# Variants of a minibinder against chorismate lyase

Target, chorismate lyase: MVQFKPLLGYPKHSEFEELLSSCGSMTKQLEEKGHHLSVTLLSEAYHEEYFRRYTILNLDNIPVVVACSQTDIKNQYFHSLLKNASTTPIGKFLFAKDSKVKRESDMAIELVTINDLQDYPILTANLLSHKYQQSQQFWQRKSLFTYNSESFELIEILLPELDLLFQ

Starting minibinder, 68 residues: EPEEEAYAEAAEQIQDFIDNNLGGSKSTLREAVPVFAFAAADRFRGSRRLRRRLARLVEAFYDEIARL

Modelled complex:
């Protein structure tokens, strides 16, 4: 179940809202727009019981999403998958034809500020490096993927530059 | 020179981040420092000189964090 928060001032561009609410791969949807897609590996870190992989998704060399993938280090399948992904878009593994990973339909989509992201220091640092105002809001999408008894969470922060591509 | 501005901005951003997060763990500070350097280096992808200077800047801040 996808839940939207009411958004005062949010541009209701149908393609942007469709991208946010889609259960499909964001990578695939953006590639269909004809842009050159690349992934930058920003950091890999252990944080408490989790392994975290921080990436930047670029379209035509413009950063448009900053993301954190995390899984409990006991989750051998996902821990290994994330450690071996390097700069490969994770969707290439998750949505492969023979993949047994399931994406849960209950995505969490909400607007956040930099202060809401303090549990993710690499996301916070990246956003601060772009010199956005502290009051800047970003679309956050949280997705859960499962395989057997394992799960991994993907947090995607959509940068304002992405919105410009739908105009 | 825009490269010199990028270096100075990265150094300032790192110092500000450290100053605003002194209550946090040293590992958190160390994780964040390279992010600012990476952003500066990404603006000037062809500059080997800037990347080397930023790498040294990161190591200097690691030394600073170790002394906190």
């Amino acid at each position: 179940m996808v839940q939207f928060k009411p958004l005062l001032g949010y541009p209701k561009h149908s393609e942007f809202e469709e991208l946010l609410s889609s259960c499909g791969s964001m990578t695939k949807q953006l590639e269909e727009k004809g842009h050159h897609l690349s992934v930058t590996l920003l950091s890999e870190a252990y944080h408490e019981e989790y392994f975290r992989r921080y990436t930047i998704l670029n379209l035509d060399n413009i950063p448009v999403v900053v993301a954190c993938s995390q899984t409990d280090i006991k989750n051998q399948y996902f821990h290994s998958l994330l450690k071996n992904a390097s700069t490969t878009p994770i969707g290439k593994f998750l949505f492969a034809k023979d993949s047994k990973v399931k994406r849960e339909s209950d995505m969490a989509i909400e607007l956040v500020t930099i202060n809401d992201l303090q549990d993710y220091p690499i996301l916070t640092a990246n956003l601060l490096s772009h010199k956005y105002q502290q009051s800047q809001q970003f679309w956050q999408r949280k997705s859960l993927f499962t395989y057997n008894s394992e799960s991994f969470e993907l947090i995607e922060i959509l940068l304002p530059e992405l919105d410009l591509l739908f105009q | 020179e825009p490269e010199e501005e990028a270096y100075a901005e990265a150094a300032e951003q790192i110092q500000d981040f450290i100053d605003n997060n002194l209550g946090g763990s040293k590992s958190t500070l160390r994780e964040a420092v390279p992010v600012f350097a990476f952003a500066a280096a990404d603006r000037f992808r062809g500059s080997r000189r800037l990347r080397r200077r930023l790498a040294r800047l990161v190591e200097a801040f690691y030394d600073e964090i170790a002394r906190l």

The site combines a helical stretch of the target, from Pro121 to His130, with the loop residue Lys131 and strand residues that include Thr40, Leu42 and Ser43. Binder helix 2 lies across it through Thr28, Glu31, Val35, Phe36 and Phe38. From binder helix 1, Phe17 rests on target Leu128 and Glu9 forms a salt bridge with target Lys131.

All structures and affinity changes here are predictions, with no measurements behind them. Each candidate is made from and compared with the parent, the best design at that point.

## 1. F36H

F36H sharply decreases predicted affinity. Binder Phe36, in helix 2, lies against target Ala125, Leu128 and Ser129, whereas the candidate cannot be placed with confidence. Histidine is smaller and more polar, so it probably covers this largely nonpolar patch poorly.

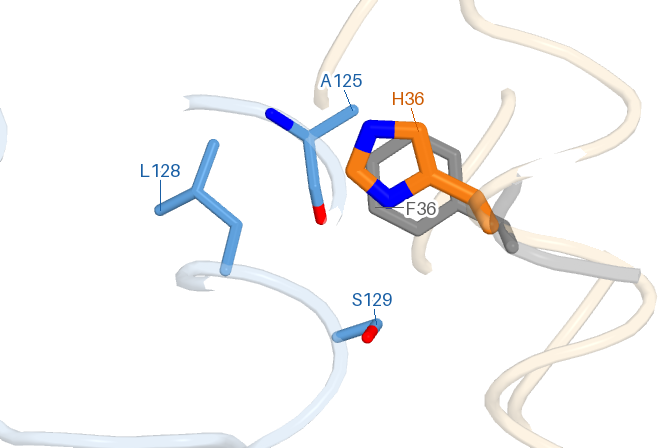
F36H laid onto the parent's pose, with the old side chain gray, the new one orange and target Ala125, Leu128 and Ser129 blue. These views use one predicted model apiece and draw its polar contacts as dashes; the description keeps to bonds found in a majority of the models.

## 2. T28V and V35M

With T28V and V35M, predicted affinity decreases. Binder Thr28 meets target Pro121, and binder Val35 sits against target Ile122, Ala125 and Asn126. The first mutation replaces a hydroxyl with a methyl, and the second makes a compact side chain long and flexible. No reliable binding mode emerges, and either could be responsible.

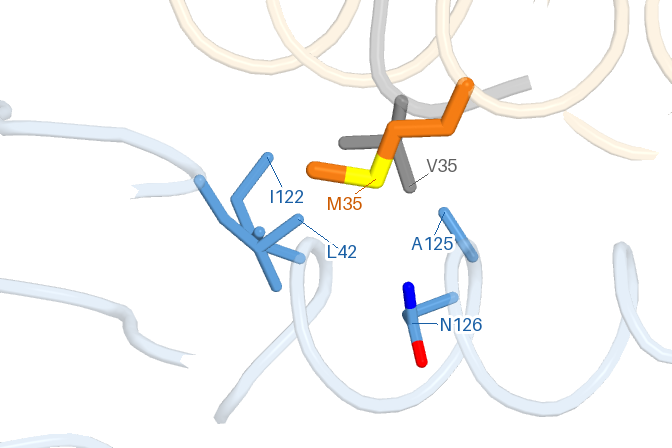
V35M with target Leu42, Ile122, Ala125 and Asn126.

## 3. A32Y and R45K

A32Y and R45K bring a large decrease in predicted affinity. Binder Ala32 grazes target Ile122 and Ala125, while Arg45, in a binder loop, has no lasting target contact. The candidate's position is uncertain, but a tyrosine ring plausibly needs more room than the facing helices allow.

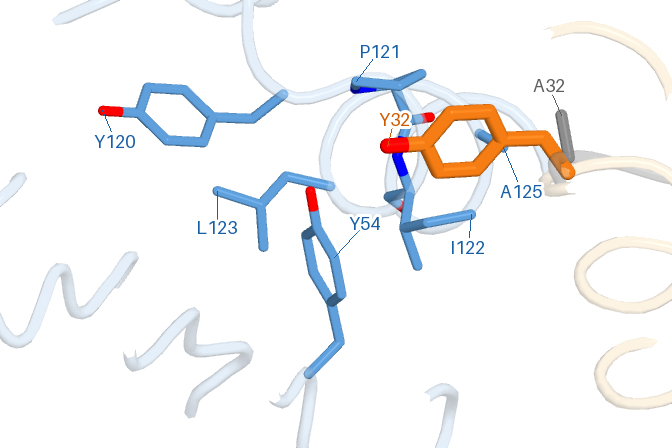
A32Y on the parent's pose, among target Tyr54, Pro121, Ile122 and Ala125.

## 4. Q13M, F17Y and F36S

Combining Q13M, F17Y and F36S decreases predicted affinity steeply and leaves no dependable complex. In the parent, Gln13 brushes target Leu128, Ser129 and Lys131, and both Phe17 and Phe36 lean on that leucine. Adding a hydroxyl to one ring and removing the other may disrupt this shared hydrophobic contact, though no mutation is isolated.

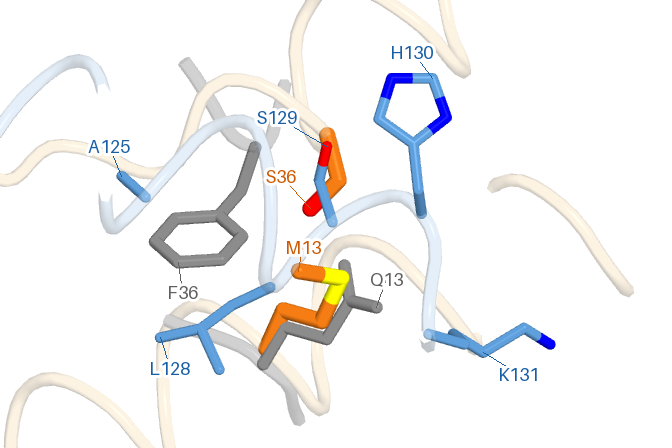
F36S and Q13M on the parent's pose, facing target Ala125, Leu128, Ser129 and Lys131.

## 5. E31H, V35F and A39H

For E31H, V35F and A39H, the decrease in predicted affinity is large. Along binder helix 2, Glu31 and Val35 both contact target Ile122, and Ala39 just reaches target Ser129. Each now carries a rigid ring, which could hold the helices apart, although the modelled arrangement is too uncertain to confirm this.

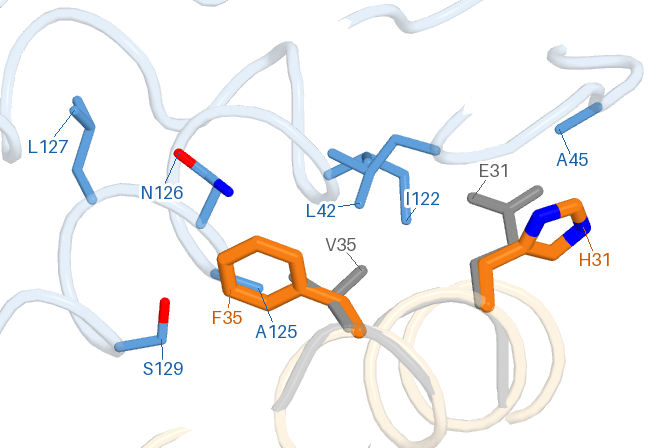
E31H and V35F overlaid on the parent's pose, near target Leu42, Ile122, Ala125 and Asn126.

## 6. E31I and V35S

E31I with V35S greatly decreases predicted affinity, and the binder has no well-defined placement. Isoleucine removes the binder's carboxylate beside target Ile122, while serine offers less nonpolar surface than valine to target Ile122 and Ala125. Added hydrophobicity at one position apparently does not substitute for the original pairing.

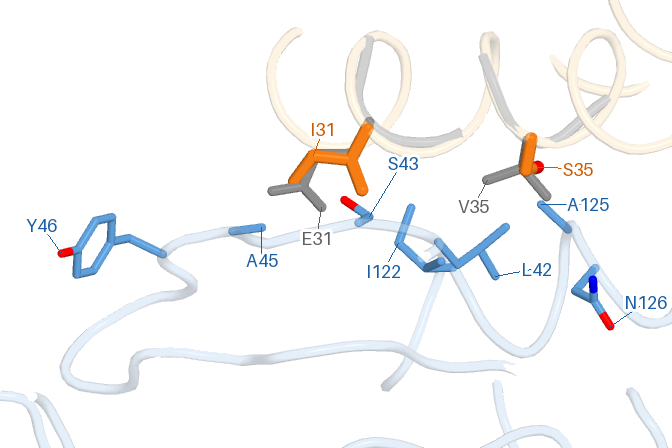
E31I and V35S on the parent's pose, with target Leu42, Ser43, Ile122, Ala125 and Asn126.

## 7. E9Q, T28L and A32L

After E9Q, T28L and A32L, predicted affinity decreases sharply. Glutamine lacks the charge that pairs binder Glu9 with target Lys131, and the leucines add bulk opposite target Pro121, Ile122 and Ala125. Lost attraction and crowding are both plausible, with no trustworthy structure to distinguish them.

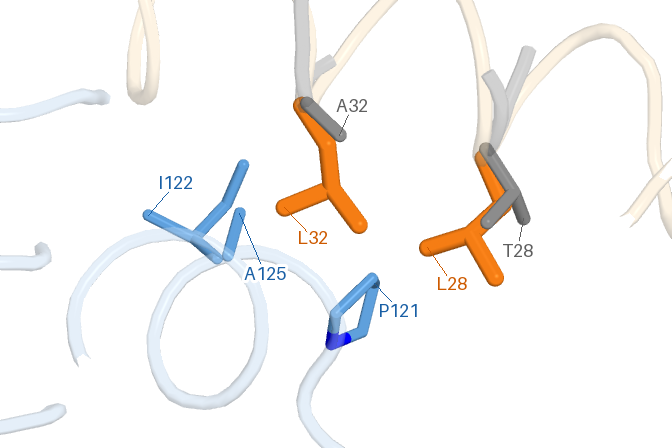
A32L and T28L laid onto the parent's pose, opposite target Pro121, Ile122 and Ala125.

## 8. A32F, F36T and R45S

The candidate carrying A32F, F36T and R45S shows a large decrease in predicted affinity and no settled orientation. Besides the loop change, the binder loses the ring facing target Leu128 and gains one a helical turn earlier, near target Ile122. A phenylalanine at binder position 32 seems unable to stand in for Phe36.

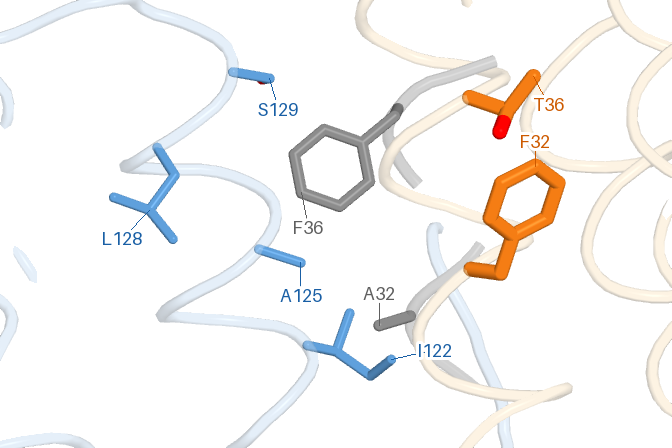
F36T and A32F with target Ile122, Ala125, Leu128 and Ser129.

## 9. G24L

G24L greatly increases predicted affinity, and this candidate replaces the starting design as the parent. Gly24, in the loop between binder helices 1 and 2, has no lasting target contact. Leu24 reaches target Pro121, probably helping binder Thr28 bury the nonpolar proline ring.

Contacts also shift elsewhere. Binder Gln13 gains a hydrogen bond to the backbone of target Leu128, binder Glu31 gains one to target Ser43, and binder Phe17 extends to target Ala125. Meanwhile, binder Val35 and Phe38 lose their packing against target Ile122 and Leu42, respectively.

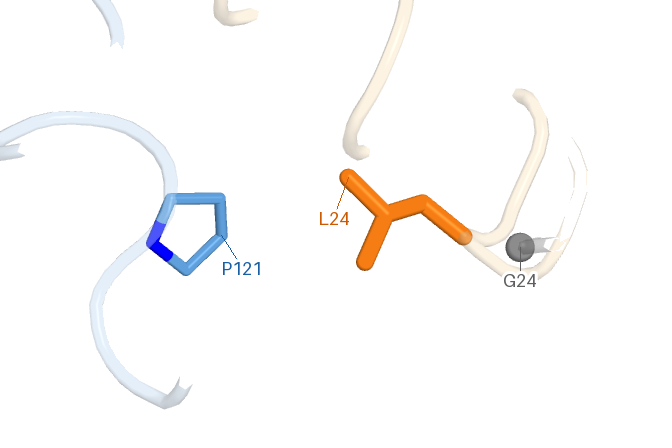
G24L beside target Pro121.

## 10. Q13I

Q13I produces a steep decrease in predicted affinity, with no convincing binding mode. The new side chain in binder helix 1 cannot make glutamine's hydrogen bond to the backbone of target Leu128. Shape may matter as much or more, since isoleucine branches close to the main chain and can fit awkwardly in a helix.

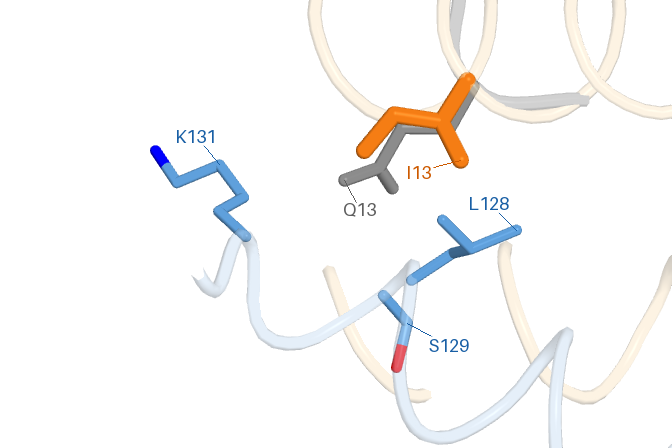
Q13I on the parent's pose, near target Leu128, Ser129 and Lys131.

## 11. E31S and F36L

Together, E31S and F36L strongly decrease predicted affinity, leaving the complex ill defined. Binder Glu31 hydrogen-bonds to target Ser43 and lies against target Ile122, and serine is probably too short to do both. Leucine keeps binder position 36 hydrophobic but lacks the broad, flat ring that covers the target helix.

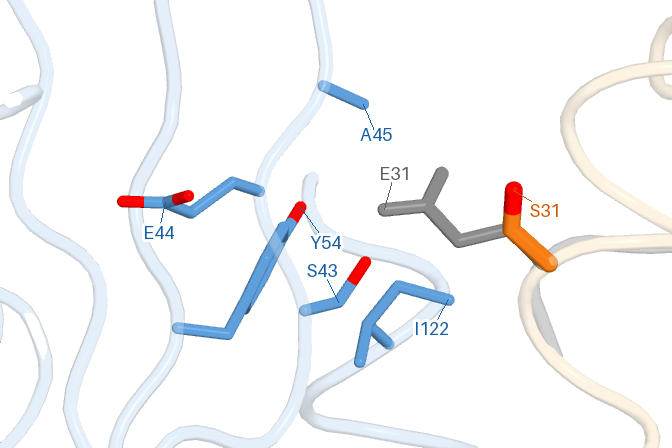
E31S overlaid on the parent's pose, with target Ser43, Glu44, Ala45, Tyr54 and Ile122.

## 12. E9P

With E9P, predicted affinity decreases by a wide margin. The salt bridge to target Lys131 gives way to a glancing contact, and binder Glu31 loses its packing against target Ser43 and Ile122. Proline has neither a charge nor a backbone NH, so it may distort binder helix 1 as well as remove the ion pair.

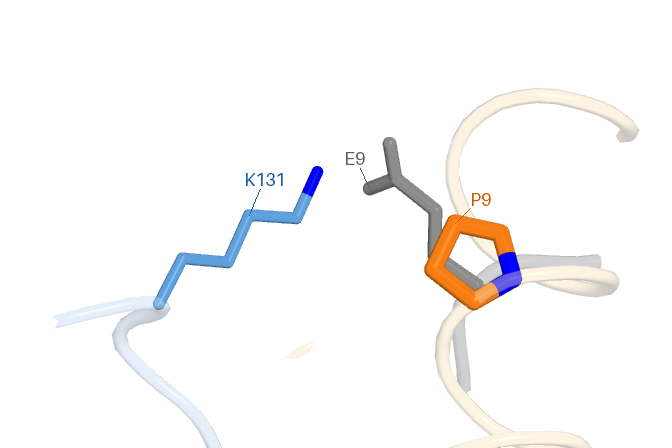
E9P beside target Lys131.

## 13. L24I and T28L

L24I and T28L cause a large decrease in predicted affinity. Both binder positions touch target Pro121 in the parent, but the candidate cannot be reliably positioned. Since both replacements are hydrophobic, the fit around the proline appears to depend on side-chain size and branching too.

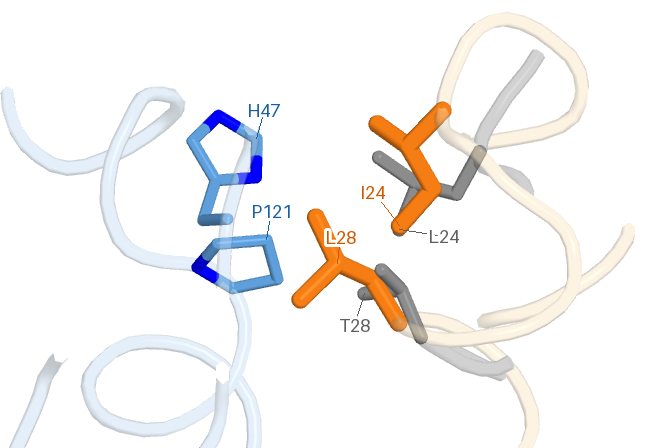
T28L and L24I with target His47 and Pro121.

## 14. V35M

V35M alone sharply decreases predicted affinity. In this parent, Val35 nestles among target Leu42, Ala125 and Asn126, where strand and helix meet. Methionine yields no dependable placement and is probably too long for the space. It may therefore also contribute to the loss in candidate 2.

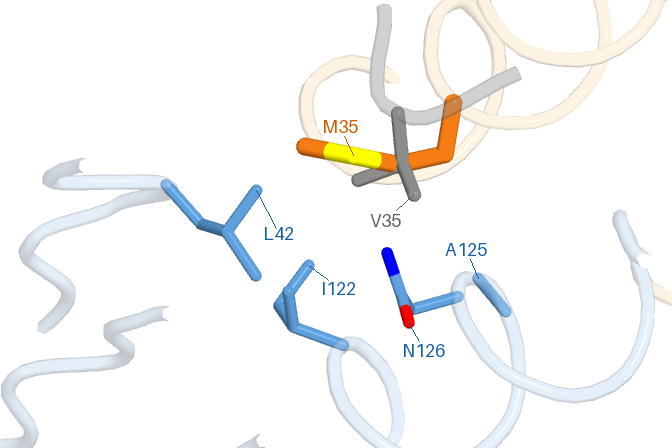
V35M among target Leu42, Ile122, Ala125 and Asn126.

## 15. V35E and F36I

Pairing V35E with F36I decreases predicted affinity heavily. Glutamate would bring a charge beside nonpolar target Leu42 and Ala125, where shedding water is likely costly. Isoleucine removes the binder's aromatic surface over target Leu128. The resulting contacts are too uncertain to interpret.

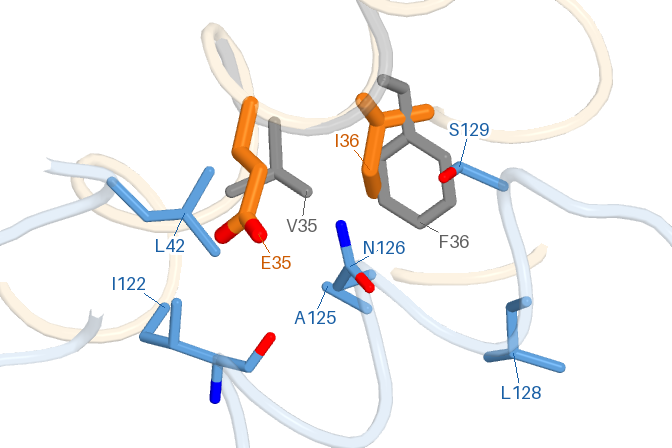
V35E and F36I on the parent's pose, facing target Leu42, Ala125, Asn126, Leu128 and Ser129.

## 16. E9F and F17Y

E9F and F17Y lead to a steep decrease in predicted affinity. Binder Phe9 rests against target Lys131 but cannot pair with its charge, and binder Tyr17 keeps target Leu128 while losing Ala125. Binder Val35 regains target Ile122, yet binder Leu24 leaves target Pro121, and binder Glu31 loses its hydrogen bond and packing with target Ser43. These helix 1 mutations seem to shift how the whole binder sits.

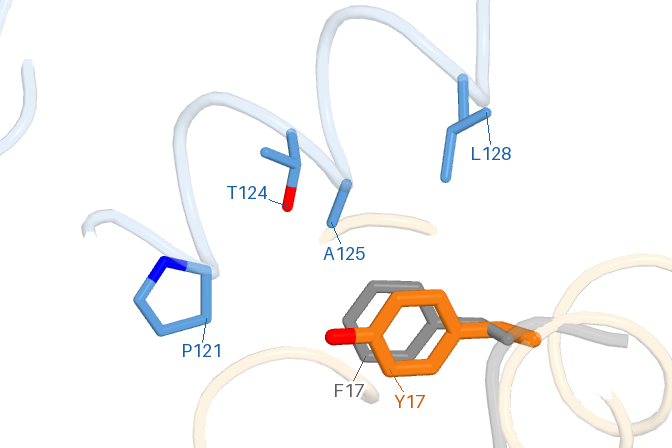
F17Y with target Pro121, Thr124, Ala125 and Leu128.

## 17. P2R and A39Q

When P2R and A39Q are introduced, predicted affinity decreases greatly and the binding mode becomes unclear. Binder Pro2 has no persistent target contact, whereas binder Ala39 skims target Ser129. Crowding by the longer glutamine is the likelier cause, but an effect of P2R cannot be excluded.

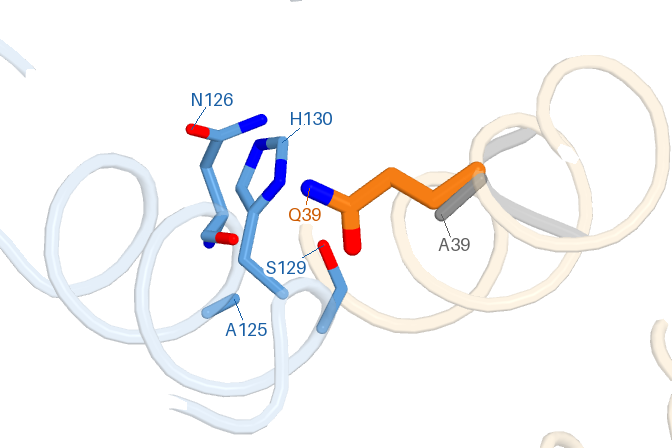
A39Q laid onto the parent's pose, near target Ala125, Asn126, Ser129 and His130.

## 18. E1G and R45P

With E1G and R45P, predicted affinity increases, and both mutations join G24L in the parent. Binder Arg45 only brushes target Asn61, and neither new residue holds a contact with the target, so the contacts do not explain the gain. Proline might stiffen the loop after binder helix 2, but its effect is not separated from that of E1G.

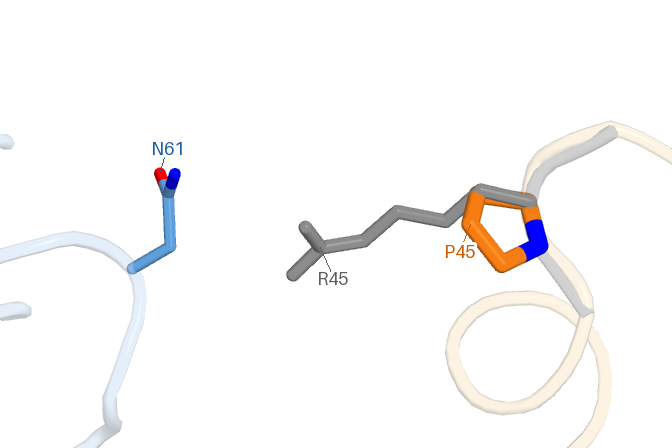
R45P near target Asn61.

## 19. Q13L, F38R and I65V

Q13L, F38R and I65V together increase predicted affinity and are carried forward. Binder Phe38 has no stable target contact in this parent, whereas Arg38 lies against target Thr40. A long, flexible side chain with a polar tip may suit that strand residue better.

Binder Gln13 no longer shows its hydrogen bond in this parent, and Leu13 keeps the same light contact with target Leu128, Ser129 and Lys131. Leucine favors helices more than isoleucine does, which may explain the contrast with candidate 10. Position 65, in binder helix 3, engages the target neither before nor after. No single mutation can be credited.

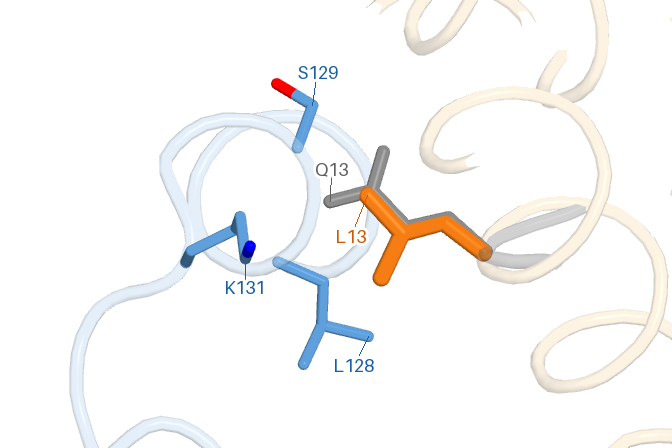
Q13L with target Leu128, Ser129 and Lys131.

## The best design and what the target favors

Candidate 19 is the best overall, with a large increase in predicted affinity over the start. It carries E1G, Q13L, G24L, F38R, R45P and I65V, and its interface is modelled with confidence.

Final sequence: GPEEEAYAEAAELIQDFIDNNLGLSKSTLREAVPVFARAAADRFPGSRRLRRRLARLVEAFYDEVARL

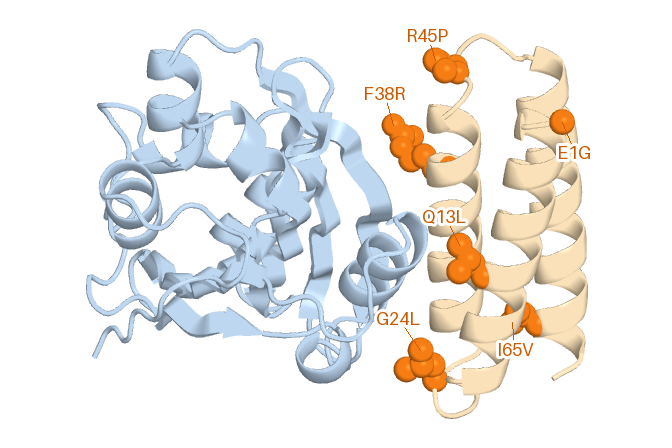
The final complex, with the target pale blue, the binder pale orange and the side chains that differ from the start as orange spheres.

The predictions favor a closely fitted, mostly nonpolar surface against the target helix. On the binder, this means phenylalanines at 17 and 36 over target Ala125 and Leu128, a compact valine at 35 against target Ala125 and Asn126, and Leu24 with Thr28 around target Pro121. Single mutations support Leu24, Val35 and Phe36 directly, while the case for Phe17 and Thr28 rests on combinations.

Around this core, the predictions favor glutamate at binder position 9 for the salt bridge to target Lys131, and at 31 for the hydrogen bond to target Ser43. Alanine appears best suited to binder positions 32 and 39, close to the target helix, and the latter packs against target Ser129 in the final design. Binder Arg38 on target Thr40, Leu13 and Pro45 are compatible with better predicted binding, though none is tested alone.

The binder changes to avoid, by these predictions, are loss of the phenyl ring at 36, longer or polar side chains at 35, added bulk at 28, 32 or 39, replacement of Glu9 or Glu31, and isoleucine at 13.